The target is a bacterial protein containing a cyanovirin-N domain, and the sequence considered here may be only one domain of it. The site of interest spans several strands and their neighbouring loops, and mixes hydrophobic with polar side chains.

Target sequence: MKRNCWLLICVCALLASSAFGQDKCSVRTTHARYGTTCQGFVSTGAGQPLAPFTLLGTCTGDASGFFTCQGTQSFGGFVVPAVDAGQSTVNPDCTGQITYNQGTPSELDINFLVLNDGKELRGMLQNSGSAVQCDLIRMDKDPN

The binder is a 112-residue nanobody, whose three variable loops, CDR1 to CDR3, rest on a conserved framework.

Starting sequence: EVQLVESGGGLVQAGGSLRLSCVASGITIKDDFMAWYRQPPGNERDWVATIVGDYILYADSVKGRFTVSRDNAKNTLYLQMNSLEPEDTATYYCWDQRYQIWGQGTLVTVSS

Predicted starting complex, target first:
């Protein structure tokens, strides 16, 4: 069957294209409740020592990619409440961006990865002079 | 009602001093993450200083000239401004992270 060789080549090309270029993620992928930790060092200003930073909380992403977070943060060893909210975007390659608290002193710009079909998010603070990494683990029972 | 009210701004000659107050009502500001910001005429708000518990941070442009303090009995945050320069002219705002609220601002004008 001479058409089968041509079809097998096209099927492999289509499958390879689907495997490499298929969209996998959107803001709906992060529609869940997450246990959240952050750690690192935050900028205190030019020429100043970095301050130690940790955060423990929960974040909920809705179907539109809007996140609400609450918990506690340690800034230079002082533990205070943390309240953050912001709109995310999620790209088909499972990268995403979020700006929390836009227009306030608490504004946080985070680039993140959507892993394991939204069961895990890993993010890094993009604000200049800071070095903070965050991990989000889905708290819901895995439906599958 | 939860609010922050700044006061103590005014006109002062270069080299002078002013003390700004930020009085909180409807909340207790003890240990809160709070900040001072300023907005020069026609410009965006600039960070001035932050206080979290006893930890205090200053922008480089004000370090050594400005001092933040907090009086828990008066529920008030202060900004002592010394050696004022014309570039310190701005509306000064306080901000509380817990409630994510700004004060209304107080204008500081530093003349040559």

Residues are numbered sequentially along each chain, not by an antibody convention. However plausible they appear, all the structures and binding effects below are computed rather than measured. Each step applies one or two swaps to the running best, initially the starting design, which has no reliably modelled position on the target.

## Step 1: F33V/Y55S

The F33V/Y55S variant is predicted to lose affinity. The swaps remove aromatic rings from CDR1 and CDR2, but neither design is placed securely enough for contacts to explain the loss. Both swaps are dropped.

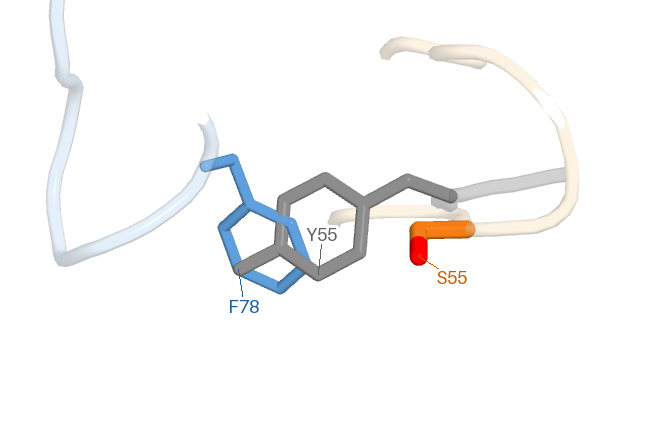
Y55S near target F78, with the old binder laid onto the new pose, the old side chain in gray, the new one in orange and the target in blue. In every panel, a dashed line is a polar contact in that particular model; the text follows the consensus of the predictions, so the two can differ.

## Step 2: R98Q

For the R98Q variant, the modelled interface binds about as well as before. This CDR3 swap removes a positive charge, and the binder's placement remains uncertain. R98 is retained.

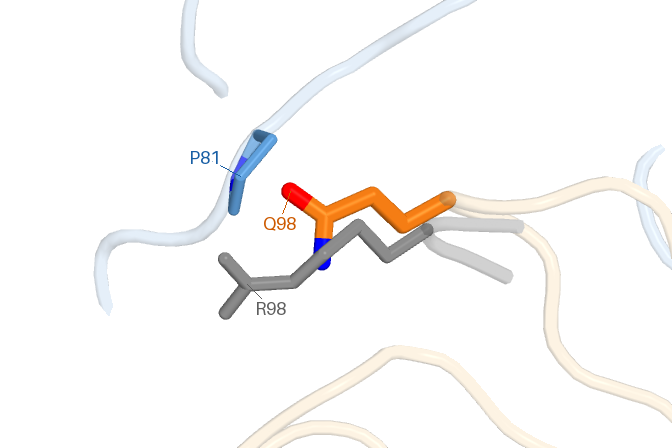
R98Q beside target P81.

## Step 3: G53L

Versus the running best, G53L is predicted to be the weaker binder. No dependable contacts account for this, although leucine may crowd CDR2 or restrict a backbone shape that glycine allows. G53 stays.

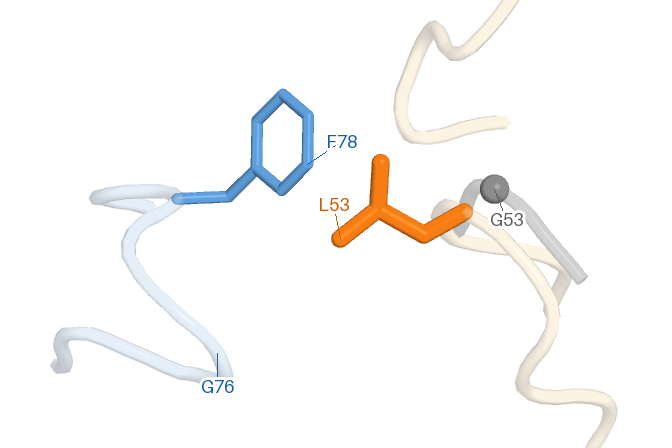
G53L near target G76 and F78, with the old binder superimposed on the new pose.

## Step 4: F33I

The expected effect of F33I is to reduce binding. With placement still unresolved, one can only suggest that a β-branched side chain substitutes poorly for the flat ring in CDR1. The starting design remains the running best.

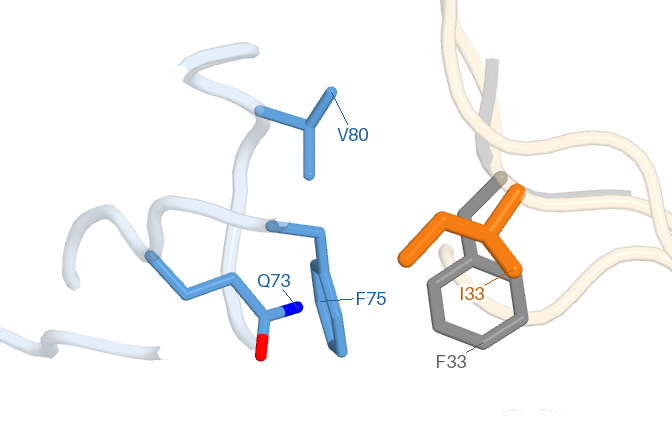
F33I with target Q73, F75 and V80.

## Step 5: L57N

The computed verdict on L57N is that it stabilizes binding. Whereas L57 has no assignable partners, the binder now adopts a defined position, with N57 of CDR2 resting against target Q48. A small amide plausibly suits this polar loop residue better than a hydrophobic side chain does. L57N is carried forward.

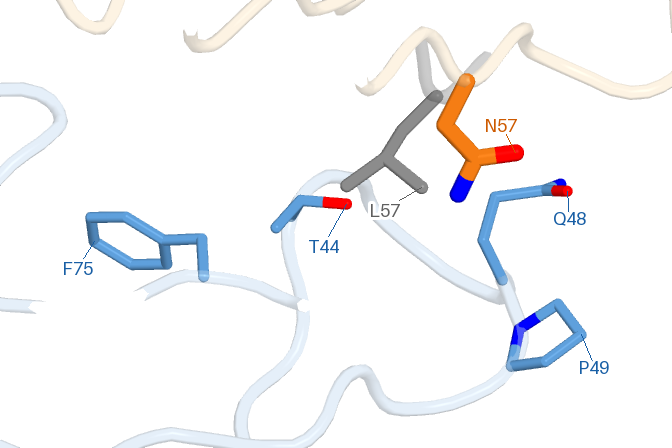
L57N among target T44, Q48, P49 and F75.

## Step 6: D54N/Q97L

The D54N/Q97L variant suffers a large loss of predicted affinity. Beforehand, D54 in CDR2 lies against target F78, and Q97 in CDR3 grazes target Q73, P81, V83, D84 and S106. Afterwards, the binder can no longer be placed reliably. Leucine may be ill suited to the partly polar surroundings of position 97, or the charge at 54 may matter. The two causes cannot be separated, and neither swap is kept.

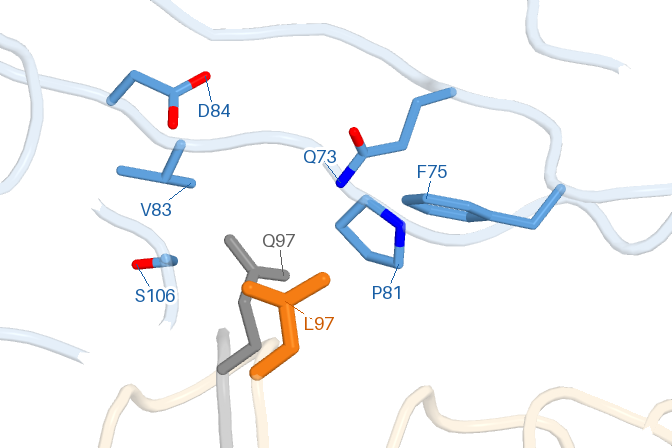
Q97L with target Q73, F75, P81, V83, D84 and S106.

## Step 7: Q100T

For Q100T, the modelled interface binds worse. Q100 in CDR3 lies against target N101 and T104 and forms a hydrogen bond with the latter, whereas the threonine variant has no settled position. The shorter, branched side chain may be unable to reach this target loop. The swap is discarded.

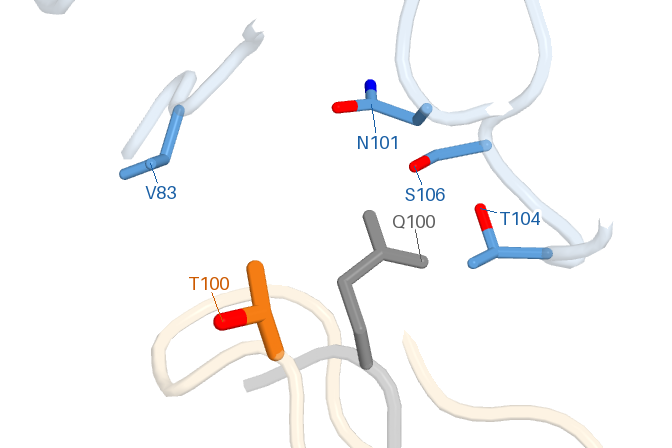
Q100T near target V83, N101, T104 and S106.

## Step 8: D32E/Q100K

Against the running best, D32E/Q100K is predicted to be much the stronger binder. In CDR1, D32 has no consistent target partner, and E32 only brushes target V80. In CDR3, K100 gives up glutamine's hydrogen bond to target T104 for one to the backbone of target V83, and lies along target N101 and S106. Binder R98 also gains contact with target V83.

Lysine's reach and its positive charge near the acidic target D84 offer a reasonable explanation, but neither swap is tested alone. Both enter the running best.

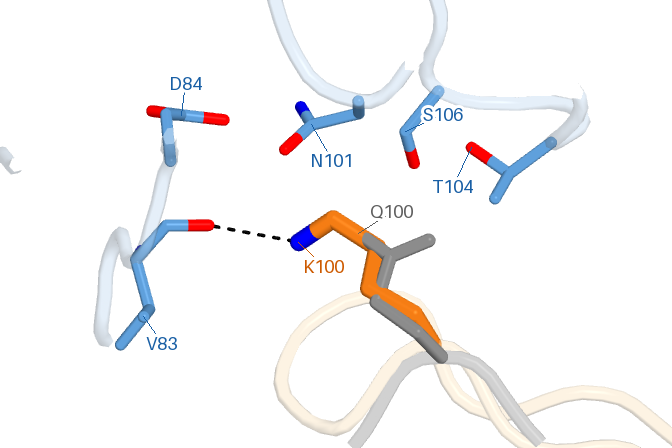
Q100K with target V83, D84, N101, T104 and S106.

## Step 9: R98Q

In this new background, R98Q does essentially nothing to predicted binding. Arginine and glutamine both rest on target P81 and V83. These nonpolar partners presumably engage the methylene groups common to the two side chains and have little use for the charge. R98 stays.

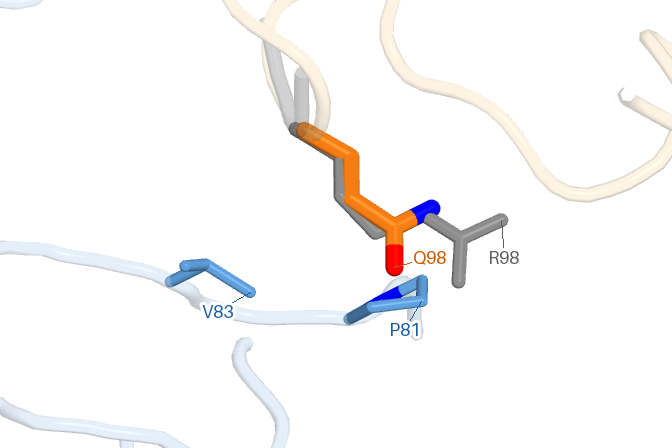
R98Q beside target P81 and V83.

## Step 10: Q97D

The Q97D swap is computed to stabilize the complex. Q97 forms a hydrogen bond with target Q73, and D97 preserves it while also bonding to target S106. A carboxylate is a good acceptor for amide and hydroxyl donors, so an acidic group may suit this polar patch better than a neutral one. Q97D is carried forward.

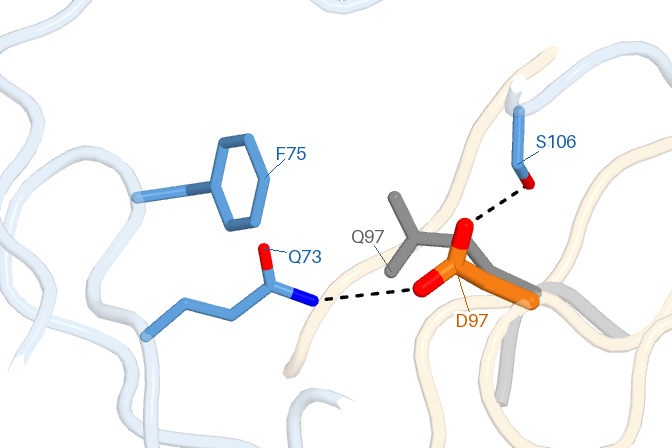
Q97D with target Q73, F75 and S106.

## Step 11: Y58H/W95Y

The Y58H/W95Y variant roughly keeps its predicted affinity. Position 58 in CDR2 forms a backbone hydrogen bond to target Q48 with either side chain. In CDR3, W95 covers target T104 and P105, while Y95 stays against P105 and forms hydrogen bonds with target T104 and S106. Aromatic rings generally sit well on proline, which may explain the tolerance, although the swaps could also offset each other. Neither is adopted.

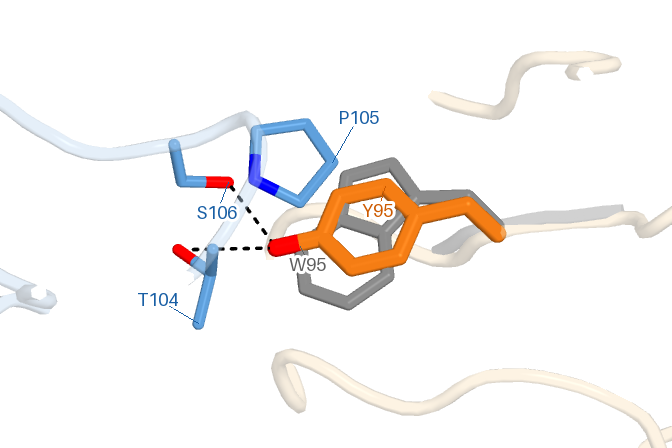
W95Y beside target T104, P105 and S106.

## Step 12: D54A/W95L

For D54A/W95L, the modelled interface binds far worse. In the running best, D54 meets target F78 and W95 covers target T104 and P105, but the variant has no dependable placement. Leucine lacks a broad aromatic face, and alanine removes both reach and charge. Either change could be responsible, and both are dropped.

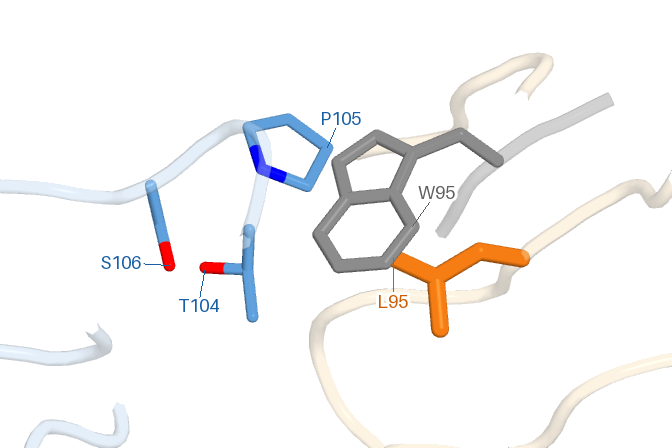
W95L with target T104, P105 and S106.

## Step 13: R98Q

Compared with a running best that now includes D97, R98Q is expected to be about as good a binder. R98 touches target P81 and V83, whereas Q98 retains only P81. The contact with V83 from this position therefore seems to contribute little. The running best is unchanged.

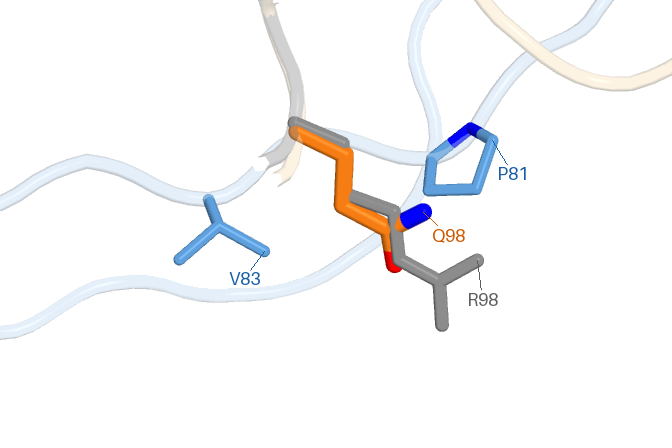
R98Q near target P81 and V83.

## Step 14: Y55L

The predicted effect of Y55L is to improve binding. Y55 in CDR2 lies against target T44, A51 and F78. Leucine leaves T44 and A51, keeps F78 and gains target F75. A compact, wholly nonpolar side chain may fit against these phenylalanines more closely than the longer, hydroxyl-bearing tyrosine. Y55L joins the running best.

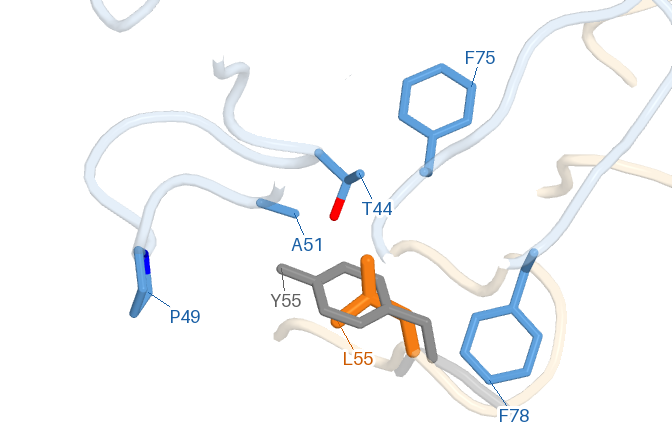
Y55L among target T44, P49, A51, F75 and F78.

## Step 15: F33P

The computed verdict on F33P is that it strongly destabilizes binding. F33 rests on target T44 and F75, whereas proline contacts target V80 instead. The disturbance extends to CDR3, where D97 loses its hydrogen bond to target Q73 and R98 loses contact with target V83. Proline probably cannot fill the space left by phenylalanine, and its constrained backbone may shift how the binder sits. F33 is retained.

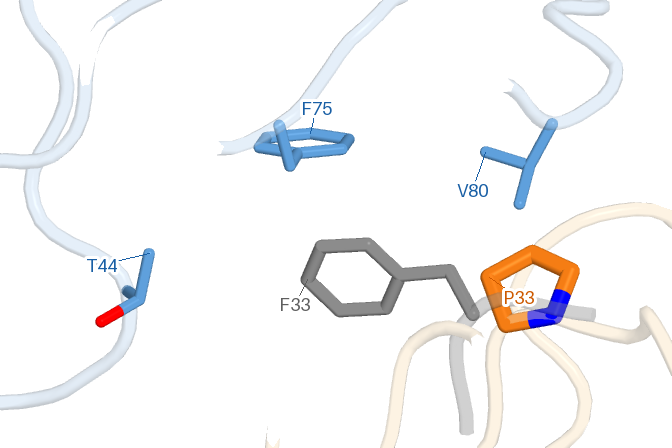
F33P with target T44, F75 and V80.

## Step 16: F33M/D97E

The F33M/D97E variant is predicted to keep about the same affinity. Methionine preserves the contacts of F33 with target T44 and F75, as a long, flexible hydrophobic side chain might. E97 loses aspartate's hydrogen bonds to target Q73 and S106 and only skims the latter, while binder K100 loses a salt bridge with target D84.

The contacts do not explain why these losses cost so little. The retained negative charge may matter more than the exact bonds, or methionine may compensate. Neither swap is kept.

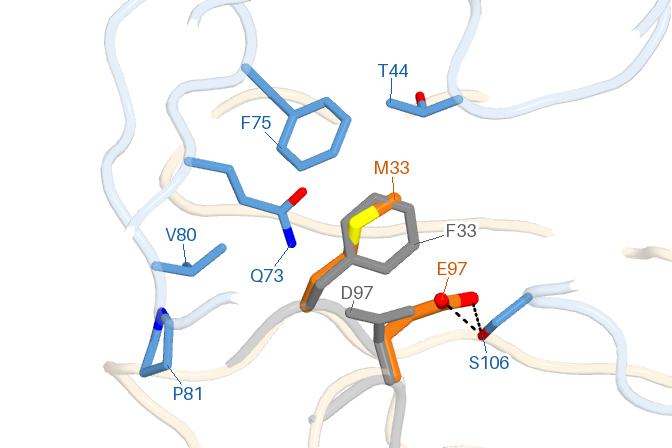
F33M/D97E with target T44, Q73, F75, V80, P81 and S106.

## The resulting design

The best design overall is D32E/Y55L/L57N/Q97D/Q100K. It is predicted to bind far better than the starting nanobody, and its interface is modelled with confidence.

Final sequence: EVQLVESGGGLVQAGGSLRLSCVASGITIKDEFMAWYRQPPGNERDWVATIVGDLINYADSVKGRFTVSRDNAKNTLYLQMNSLEPEDTATYYCWDDRYKIWGQGTLVTVSS

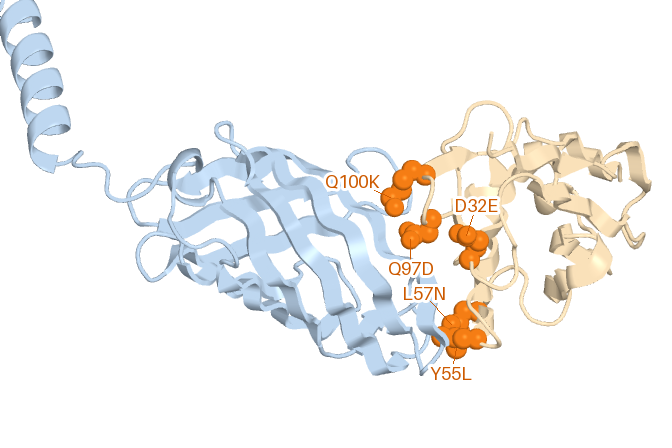
The whole final complex, with the target in pale blue, the binder in pale orange and the side chains that differ from the start as orange spheres.

On the hydrophobic patch formed by target F75, F78 and V80, the predictions favor nonpolar binder side chains, supplied by F33, V52 and L55. Leucine is preferred to tyrosine at 55. Position 33 appears to need a large hydrophobic residue without β-branching, meaning phenylalanine or perhaps methionine. At the adjacent target loop the preference turns polar, with binder N57 bonding to target T44 and lying against Q48. Binder T50, Y58, D60 and K63 also form hydrogen bonds with this loop, and W47 rests against it, although of these only position 58 is varied.

In CDR3, the predictions favor an aromatic residue at 95 over target P105, which binder Y37 and W102 also contact. They favor an acidic residue at 97, facing target Q73 and S106, and lysine at 100, reaching target V83 and D84, with the caveat that K100 is introduced only together with E32. Position 98 accepts arginine or glutamine about equally.

The single swaps to avoid, on these predictions, are isoleucine or proline at binder position 33, leucine at 53 and threonine at 100. The pairs F33V/Y55S, D54N/Q97L and D54A/W95L are also disfavored, so the cautious course is to keep aspartate at 54, a hydrophobic side chain at 55, an aromatic ring at 95 and a carboxylate at 97.